Interviewer: The target is phospholipid N-methyltransferase from Saccharopolyspora: MGTAAGFLWEFVKSPTTTAAVGPSSLSLAEQMVAPIPHRGDPVVVELGPGTGAFTEVIQRRLGGRGRHLALELNPRWSAELGERFPAVESVCANARELPELLRQRELRADVVVSGLPWVAHAPMDGVPLIRLIARSLVPGGAFTQFAYTWTRWAPPARRQLADLRAEFEETVISRTVWRNLPPAVAYLARRPRQAG

The starting minibinder is: MPKVVRLTRRELRRIIREAKRVLERDRNNFLRVDLPGSDTMLLVFYNIKTGRSEIYSSEGDVVVEDGDKEIYVDEVLEEVE

The predicted pose of the binder on its target:
């Protein structure tokens, strides 16, 4: 029981990030958006944008290219996001609605960036969220999410990593971003496995 | 238990140069590098806007030799260009 509660309450207010990260380290947000192509008009889906910390970095990376669809469950945050970022299509929706929302728009995602905690990826009716995400990606598409460093050892977090490896041909993990509070890693996955 | 992936400086330079060449020409965002004799792979990409390379591994942190010690690869990525 305490494991799930433990991962959520390790929030530290005072950032004292120092030498362990070094001056050349990228922020968590910069690593989360790394898979977004430099060229073309990629379709980027953002899950759980919250206050828009990753949203801003995604927008800078896109530079006016492509599409940016953001799914946010909180209606007020979704509306505020759309006002702050006019180029973002902010939709008040559960992340599990992603396949239908993309089908309605006749889109497939090139990259999905998830700001959701890993517990939101847990199976519902036997289907983990990552499977829905993988089905929504183009072949060769990519997915990123983060995890707080100390929560990686908990069984739900280990399940999420296993699910990533099961759904994607390539899964990699960043170095801990110590300047982030709480400290976190990015998981980057690419090339959704074909359903057969 | 986190694992550590070790590269020589020469290997790092070769990987970054190849990634830069491929990713500036190709629609792919990652160069995949499989380490010999290992299940470990690296995904490498190059950000043309910032000139920075990024390396991620399937197993954990990537380190490189620096004299008698090892340092995290992200501390030297700018040197490799």
């Amino acid at each position: 029981m305490g494991t799930a509660a433990g991962f959520l309450w390790e929030f530290v207010k005072s950032p004292t990030t120092t030498a362990a990260v070094g001056p050349s380290s990228l922020s968590l947000a910069e690593q989360m958006v790394a898979p977004i192509p430099h060229r073309g008009d990629p379709v980027v889906v953002e899950l759980g944008p919250g206050t828009g910390a990753f949203t801003e970095v995604i927008q800078r990376r896109l530079g006016g290219r492509g599409r940016h669809l953001a799914l946010e469950l909180n209606p007020r945050w979704s509306a505020e996001l759309g006002e702050r970022f006019p180029a973002v299509e902010s939709v008040c929706a559960n992340a599990r609605e992603l396949p239908e929302l993309l089908r309605q728009r006749e889109l497939r995602a090139d990259v999905v960036v998830s700001g959701l905690p890993w517990v939101a990826h847990a199976p519902m009716d036997g289907v983990p969220l990552i499977r829905l995400i993988a089905r929504s990606l183009v072949p060769g598409g990519a997915f990123t999410q983060f995890a707080y460093t100390w929560t990686r050892w908990a069984p739900p977090a280990r399940r999420q990593l296993a699910d990533l490896r099961a759904e994607f041909e390539e899964t990699v993990i960043s170095r801990t971003v110590w300047r982030n509070l709480p400290p976190a890693v990015a998981y980057l996955a690419r090339r959704p496995r074909q359903a057969g | 238990m986190p694992k550590v992936v070790r590269l020589t400086r020469r290997e790092l330079r070769r990987i970054i140069r190849e990634a830069k060449r491929v990713l500036e020409r190709d629609r792919n965002n990652f160069l995949r590098v499989d380490l010999p004799g290992s299940d470990t792979m690296l995904l490498v990409f190059y950000n043309i806007k910032t000139g920075r390379s990024e390396i991620y591994s399937s197993e954990g942190d990537v380190v490189v030799e620096d004299g008698d010690k090892e340092i995290y690869v992200d501390e030297v990525l700018e040197e490799v260009e």

Designer: All structures and binding effects here are computed rather than measured.

Interviewer: What do the binder substitutions N29L and E54Y do?

Designer: Loop residue N29 touches target P35 and P37, hydrogen-bonding to the P35 backbone; strand residue E54 touches target L26. The mutant is predicted to bind more weakly. No reliable pose emerges, though leucine's side chain cannot supply that hydrogen bond.

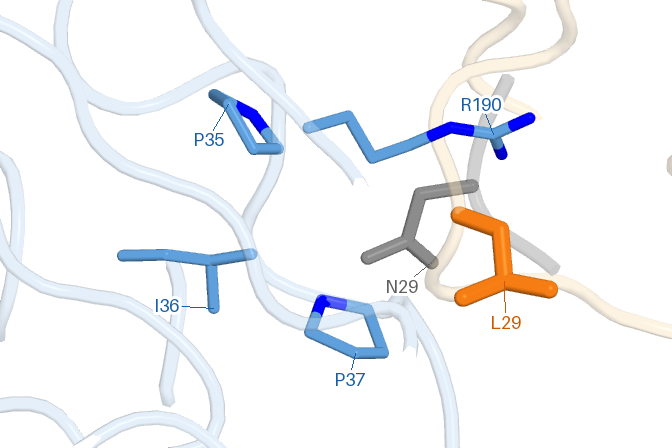
N29L overlaid near target P35 and P37, with the old side chain gray, the new orange and target residues blue. Each close-up shows one of several predicted models, with close polar atoms joined by dashes; a bond that most other predictions lack is treated as absent in the text.

Interviewer: And D26G with F30D?

Designer: Loop residue D26 grazes target R39, while F30, on strand 2, rests against target R190. Predicted binding is much weaker, and the pose is uncertain. Aspartate might pair with arginine, but nonpolar packing may matter more here.

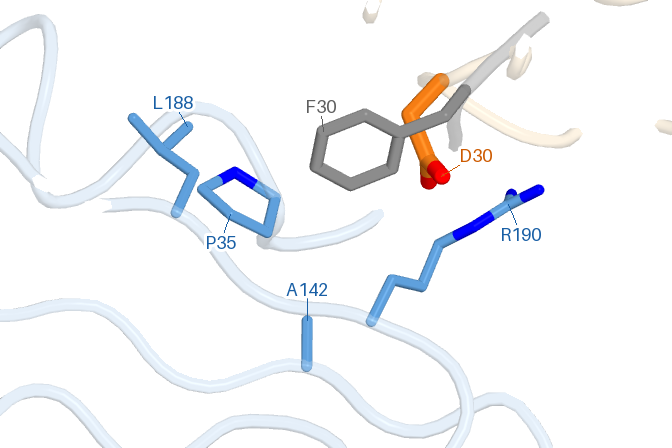
F30D overlaid near target L188 and R190.

Interviewer: What about E24W with F30E?

Designer: In helix 1, E24's backbone hydrogen-bonds to target R39; F30 meets target R190. This mutant is also predicted to bind far more weakly. It has no dependable pose, but both acids at position 30 have now accompanied losses.

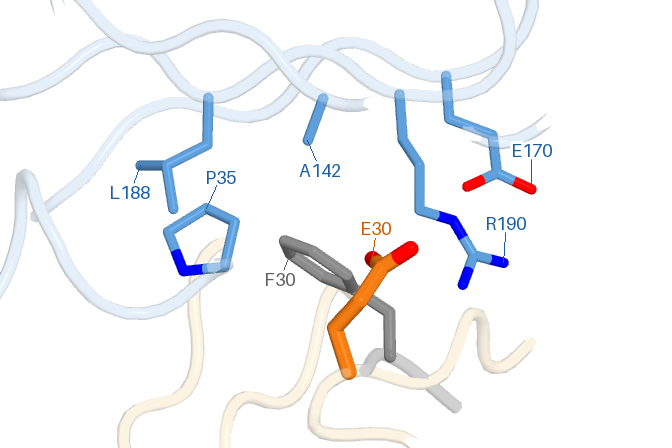
F30E overlaid near target E170 and R190.

Interviewer: How does F30W with L43P fare?

Designer: F30 lies against target R190, and L43, on strand 3, against target V172. Much weaker binding is predicted, without a clear pose. Proline lacks a backbone NH and may disrupt the strand, so tryptophan cannot be judged separately.

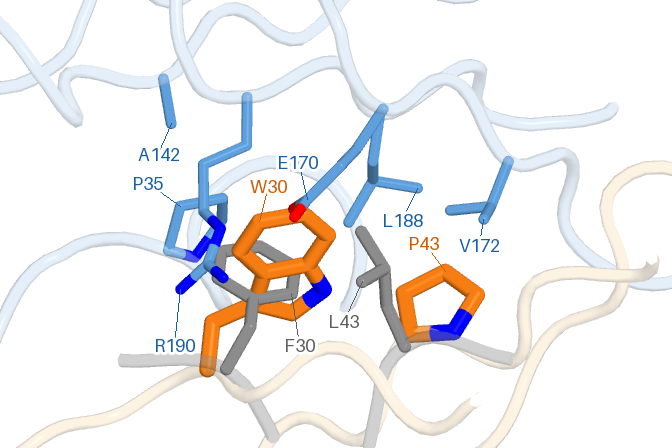
F30W and L43P overlaid near target V172 and R190.

Interviewer: And R32H with N47H?

Designer: On the binder's strands, R32 forms a salt bridge with target E170, and N47 brushes target H38 and R61. The mutant is predicted to bind much more weakly. Its placement is unresolved, but shorter, mostly neutral histidine probably cannot keep the bridge.

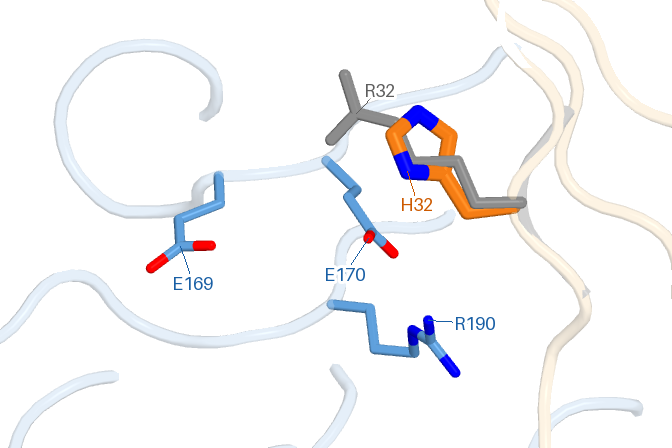
R32H overlaid near target E170.

Interviewer: What happens with M41F and I48P?

Designer: M41, on strand 3, touches target E170; loop residue I48 touches target H38. This mutant is predicted to bind far more tightly and becomes the best design so far. F41 reaches target V172 as well as E170, and P48 keeps the histidine contact. The pose shifts: binder E54 and Y56 gain hydrogen bonds to target Q31, and binder L43 meets target R190, while some other contacts go. A broader nonpolar surface, a stiffer loop or both could be responsible.

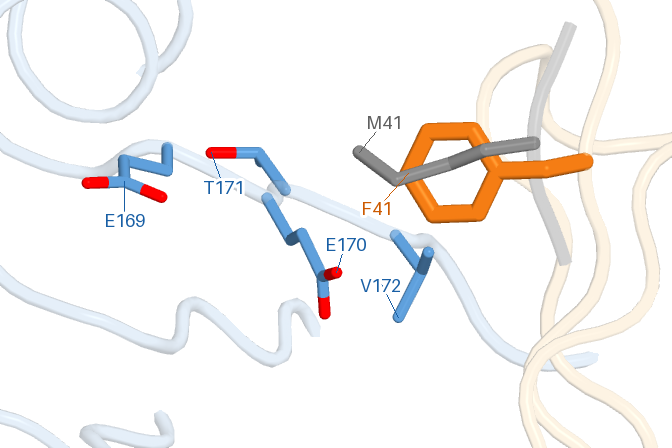
M41F beside target E170 and V172.

Interviewer: From there, what do K3R and E54D do?

Designer: K3 has no lasting target contact; E54 touches target L26 and hydrogen-bonds to target Q31. Predicted binding is essentially unchanged, so neither is kept. R3 remains uninvolved and D54 retains both partners, suggesting a shorter acid suffices.

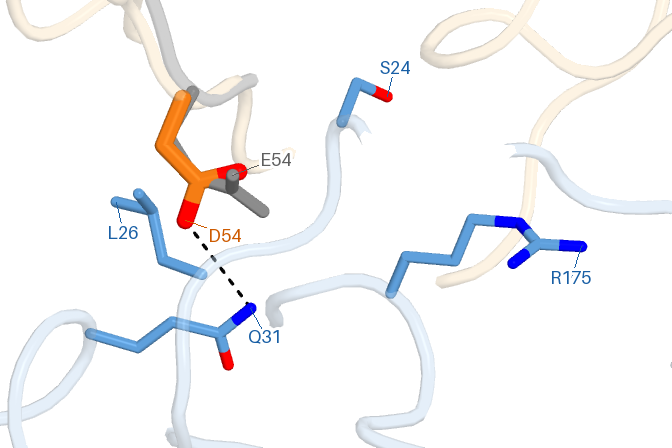
E54D beside target L26 and Q31.

Interviewer: And F41W with D74P?

Designer: F41 covers target E170 and V172, while D74, in helix 2, forms a salt bridge with target R175. The prediction is far weaker binding, with no trustworthy pose. Proline removes the charge and may distort the helix; tryptophan may be too bulky.

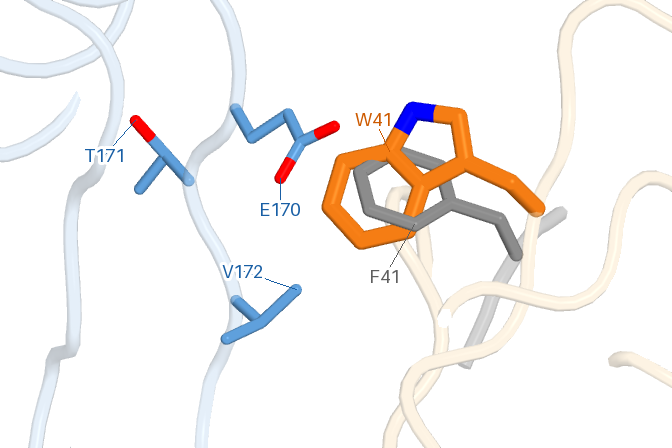
F41W overlaid near target E170 and V172.

Interviewer: What about F30Y with R32Q?

Designer: F30 contacts target R190, and R32 pairs with target E170. The mutant is predicted to bind much more weakly. It docks differently, with Y30 on target V172 and S174, and Q32 on target L26. Losing the charge pair may help unseat the earlier arrangement.

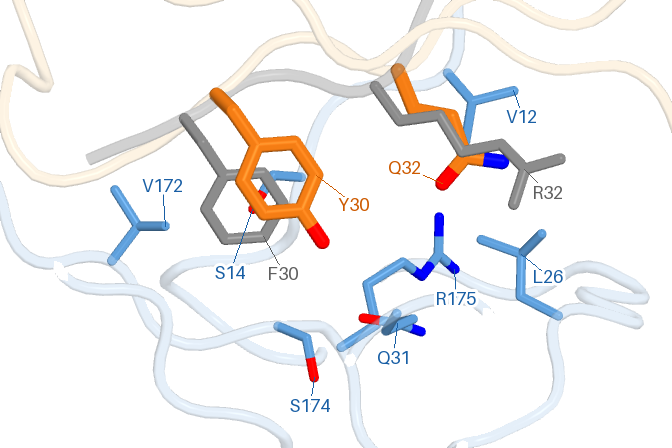
F30Y and R32Q near target L26, V172 and S174, with the old binder overlaid on the new pose.

Interviewer: And M1E with Y56Q?

Designer: M1 makes no regular contact, but Y56, on strand 4, lies among target A34, V172, I173, S174 and A186 and hydrogen-bonds to target Q31's backbone. Predicted binding weakens sharply. The pose is uncertain, but glutamine probably cannot replace the ring's broad packing.

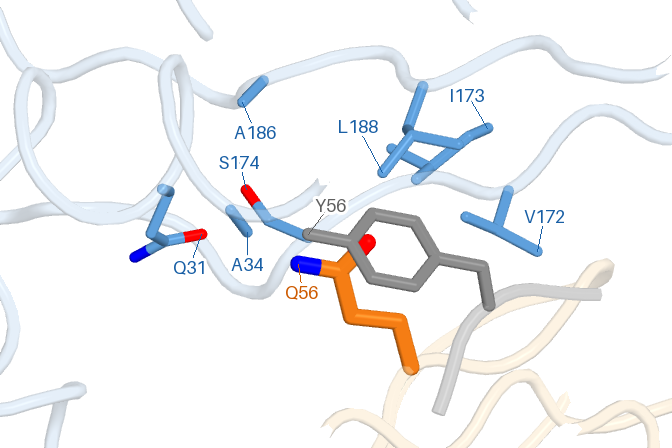
Y56Q among target Q31, A34 and V172.

Interviewer: How about N28D with N29L?

Designer: In this loop, N28 has no stable partner, while N29 hydrogen-bonds to target P35's backbone. Much weaker binding is predicted. In a shifted pose, D28 stays free and L29 touches target P35 and P37 without the bond. Both mutants carrying N29L lose ground, hinting that the amide helps.

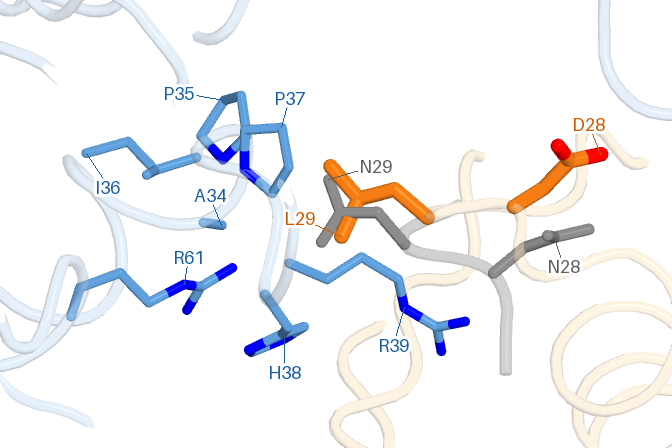
N29L and N28D near target P35 and P37.

Interviewer: And Y46Q with S58Y?

Designer: Strand residue Y46 and loop residue S58 hydrogen-bond through their backbones to target H38 and R165, respectively. The mutant is predicted to bind far more weakly. Both bonds vanish as the pose shifts, and Y58 lands on target V172, I173, S174 and L188. It may compete for the patch binder Y56 uses.

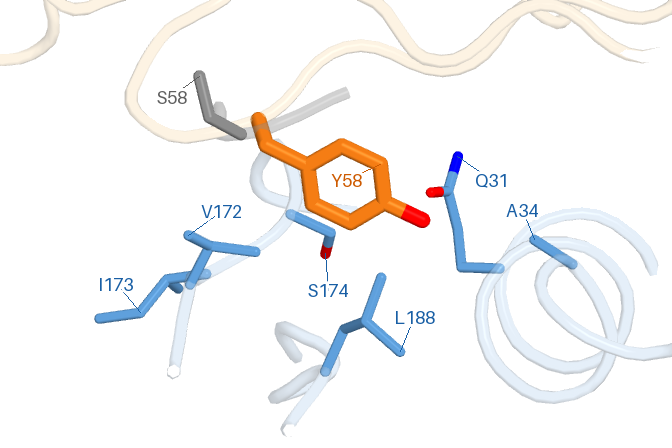
S58Y near target V172 and L188, with the old binder overlaid on the new pose.

Interviewer: What do F41Y and L43V do?

Designer: Both old residues touch target V172; F41 also reaches target E170, and L43 target R190. Predicted binding is much weaker. The new residues keep only the V172 contact, and binder Y46 loses its bond to target H38. Valine's shorter reach or tyrosine's hydroxyl may spoil the fit.

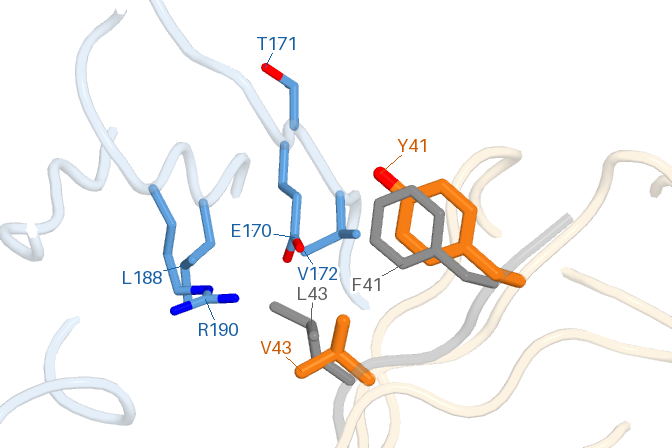
F41Y and L43V beside target E170, V172 and R190.

Interviewer: And L23A with V62I?

Designer: Neither L23, in helix 1, nor V62, on strand 5, consistently touches the target. The mutant is predicted to bind more tightly, making it the best design so far. A23's backbone hydrogen-bonds to target R39, while I62 stays out of contact. Binder E54 gains a salt bridge to target R175 and binder P2 meets target W153, though binder L43 leaves target R190. The smaller alanine may let the helix settle closer.

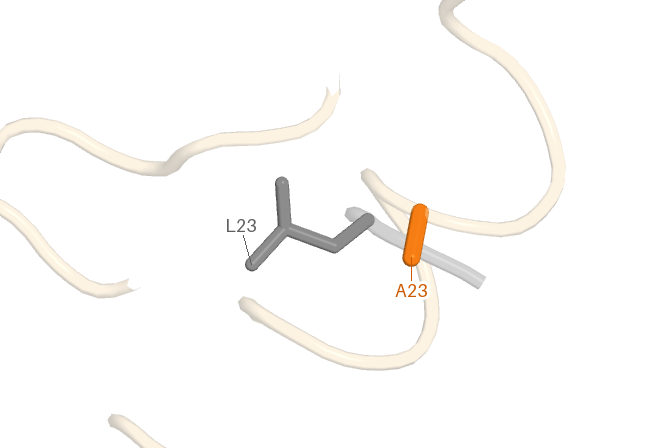
L23A, with the old binder overlaid on the new pose and no target residue close enough to draw.

Interviewer: What about F30L with D61E?

Designer: F30 leans on target R190; D61, on strand 5, hydrogen-bonds to target T176's backbone and side chain. Tighter binding is predicted, and both substitutions carry forward. The new residues keep those contacts, so the cause is unclear. Elsewhere, binder R27 meets target P37 and binder L43 regains target R190, while binder P2 leaves target W153.

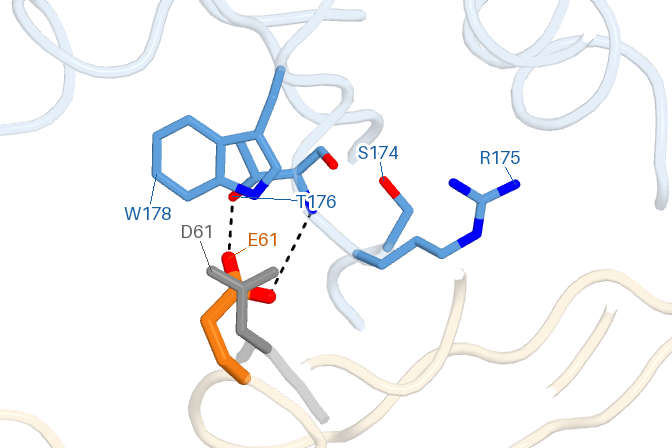
D61E beside target T176.

Interviewer: And L30K with E59D?

Designer: L30 touches target R190; loop residue E59 has no persistent partner. This mutant is predicted to bind far more weakly than the best design so far. D59 remains uninvolved, but K30 puts a positive charge beside target R190, making repulsion a likely cause. Binder E54 also loses its salt bridge.

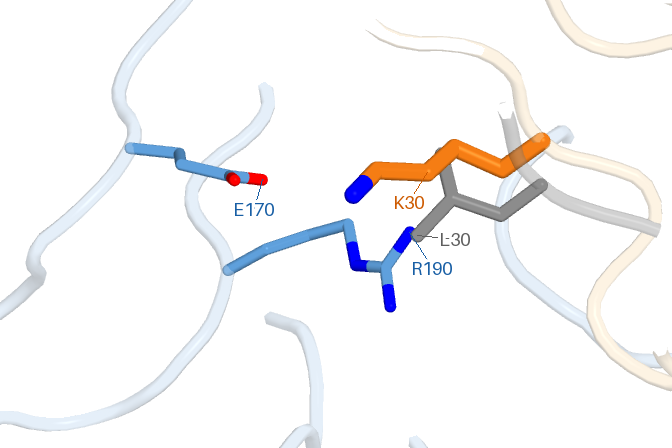
L30K beside target E170 and R190.

Interviewer: How does S57L with S58Y fare?

Designer: S57, on strand 4, bonds backbone to backbone with target I173, and S58's backbone bonds to target R165. Predicted binding drops steeply, with no settled pose. Bulkier side chains may obstruct this close approach, consistent with the earlier S58Y mutant.

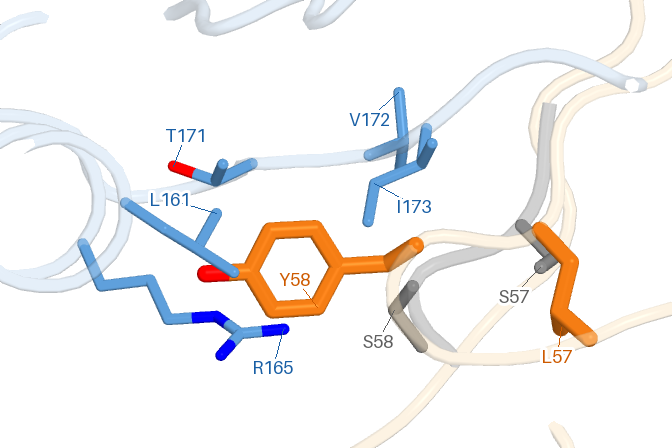
S57L and S58Y overlaid near target R165 and I173.

Interviewer: And D26G with E54V?

Designer: D26's backbone now hydrogen-bonds to target R39. E54 touches target A34 and bridges to target R175, despite sitting beside the target's acidic E30. The mutant is predicted to bind much more weakly. In a different pose, G26 loses contact and V54 meets target R190. A looser loop or the missing charge could explain it.

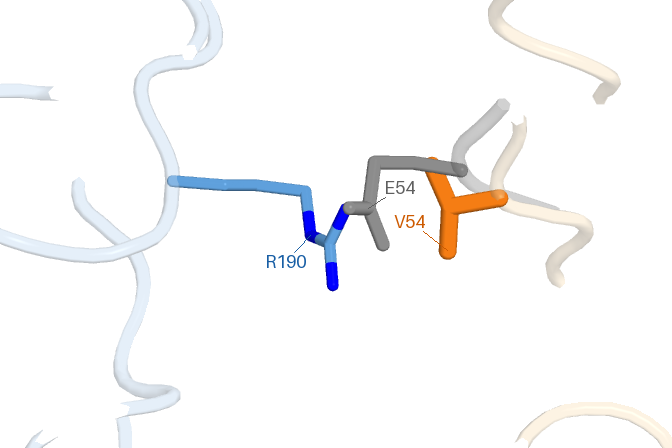
E54V near target R190, with the old binder overlaid on the new pose.

Interviewer: Which design is best overall?

Designer: The one carrying L23A, F30L, M41F, I48P, D61E and V62I, predicted to bind far more tightly than the start: MPKVVRLTRRELRRIIREAKRVAERDRNNLLRVDLPGSDTFLLVFYNPKTGRSEIYSSEGEIVVEDGDKEIYVDEVLEEVE

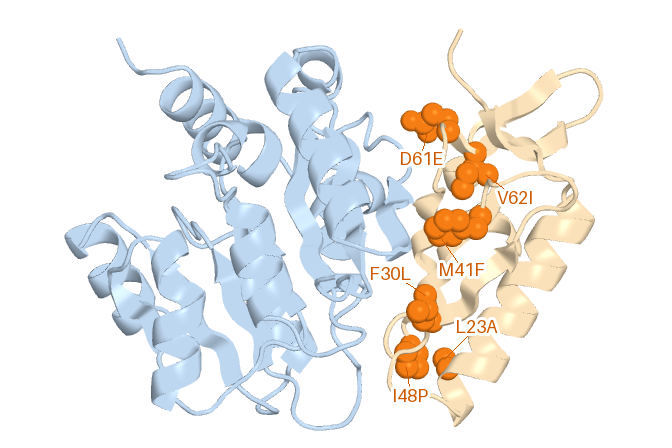
The final complex, with the target pale blue, the binder pale orange and changed side chains as orange spheres.

Interviewer: What does this target want from a binder?

Designer: The predictions favor a largely nonpolar sheet face: binder L30, F41, L43, F45 and Y56 over target A34, V172, L188 and R190. Around it, they favor complementary charges, with binder R32 facing target E170 and acids at binder 54 and 74 facing target R175. Binder E61 hydrogen-bonds to target T176, binder N29, N47 and P48 meet target H38, and the backbone around binder A23 holds target R39. Small residues at binder 57 and 58 appear to suit the backbone bonds to target I173 and R165.

In the binder, the predictions disfavor charge at 30, leucine at 29, proline at 43 or 74, tyrosine at 58 and loss of the ring at 56. Since substitutions came in pairs, each individual preference remains an inference.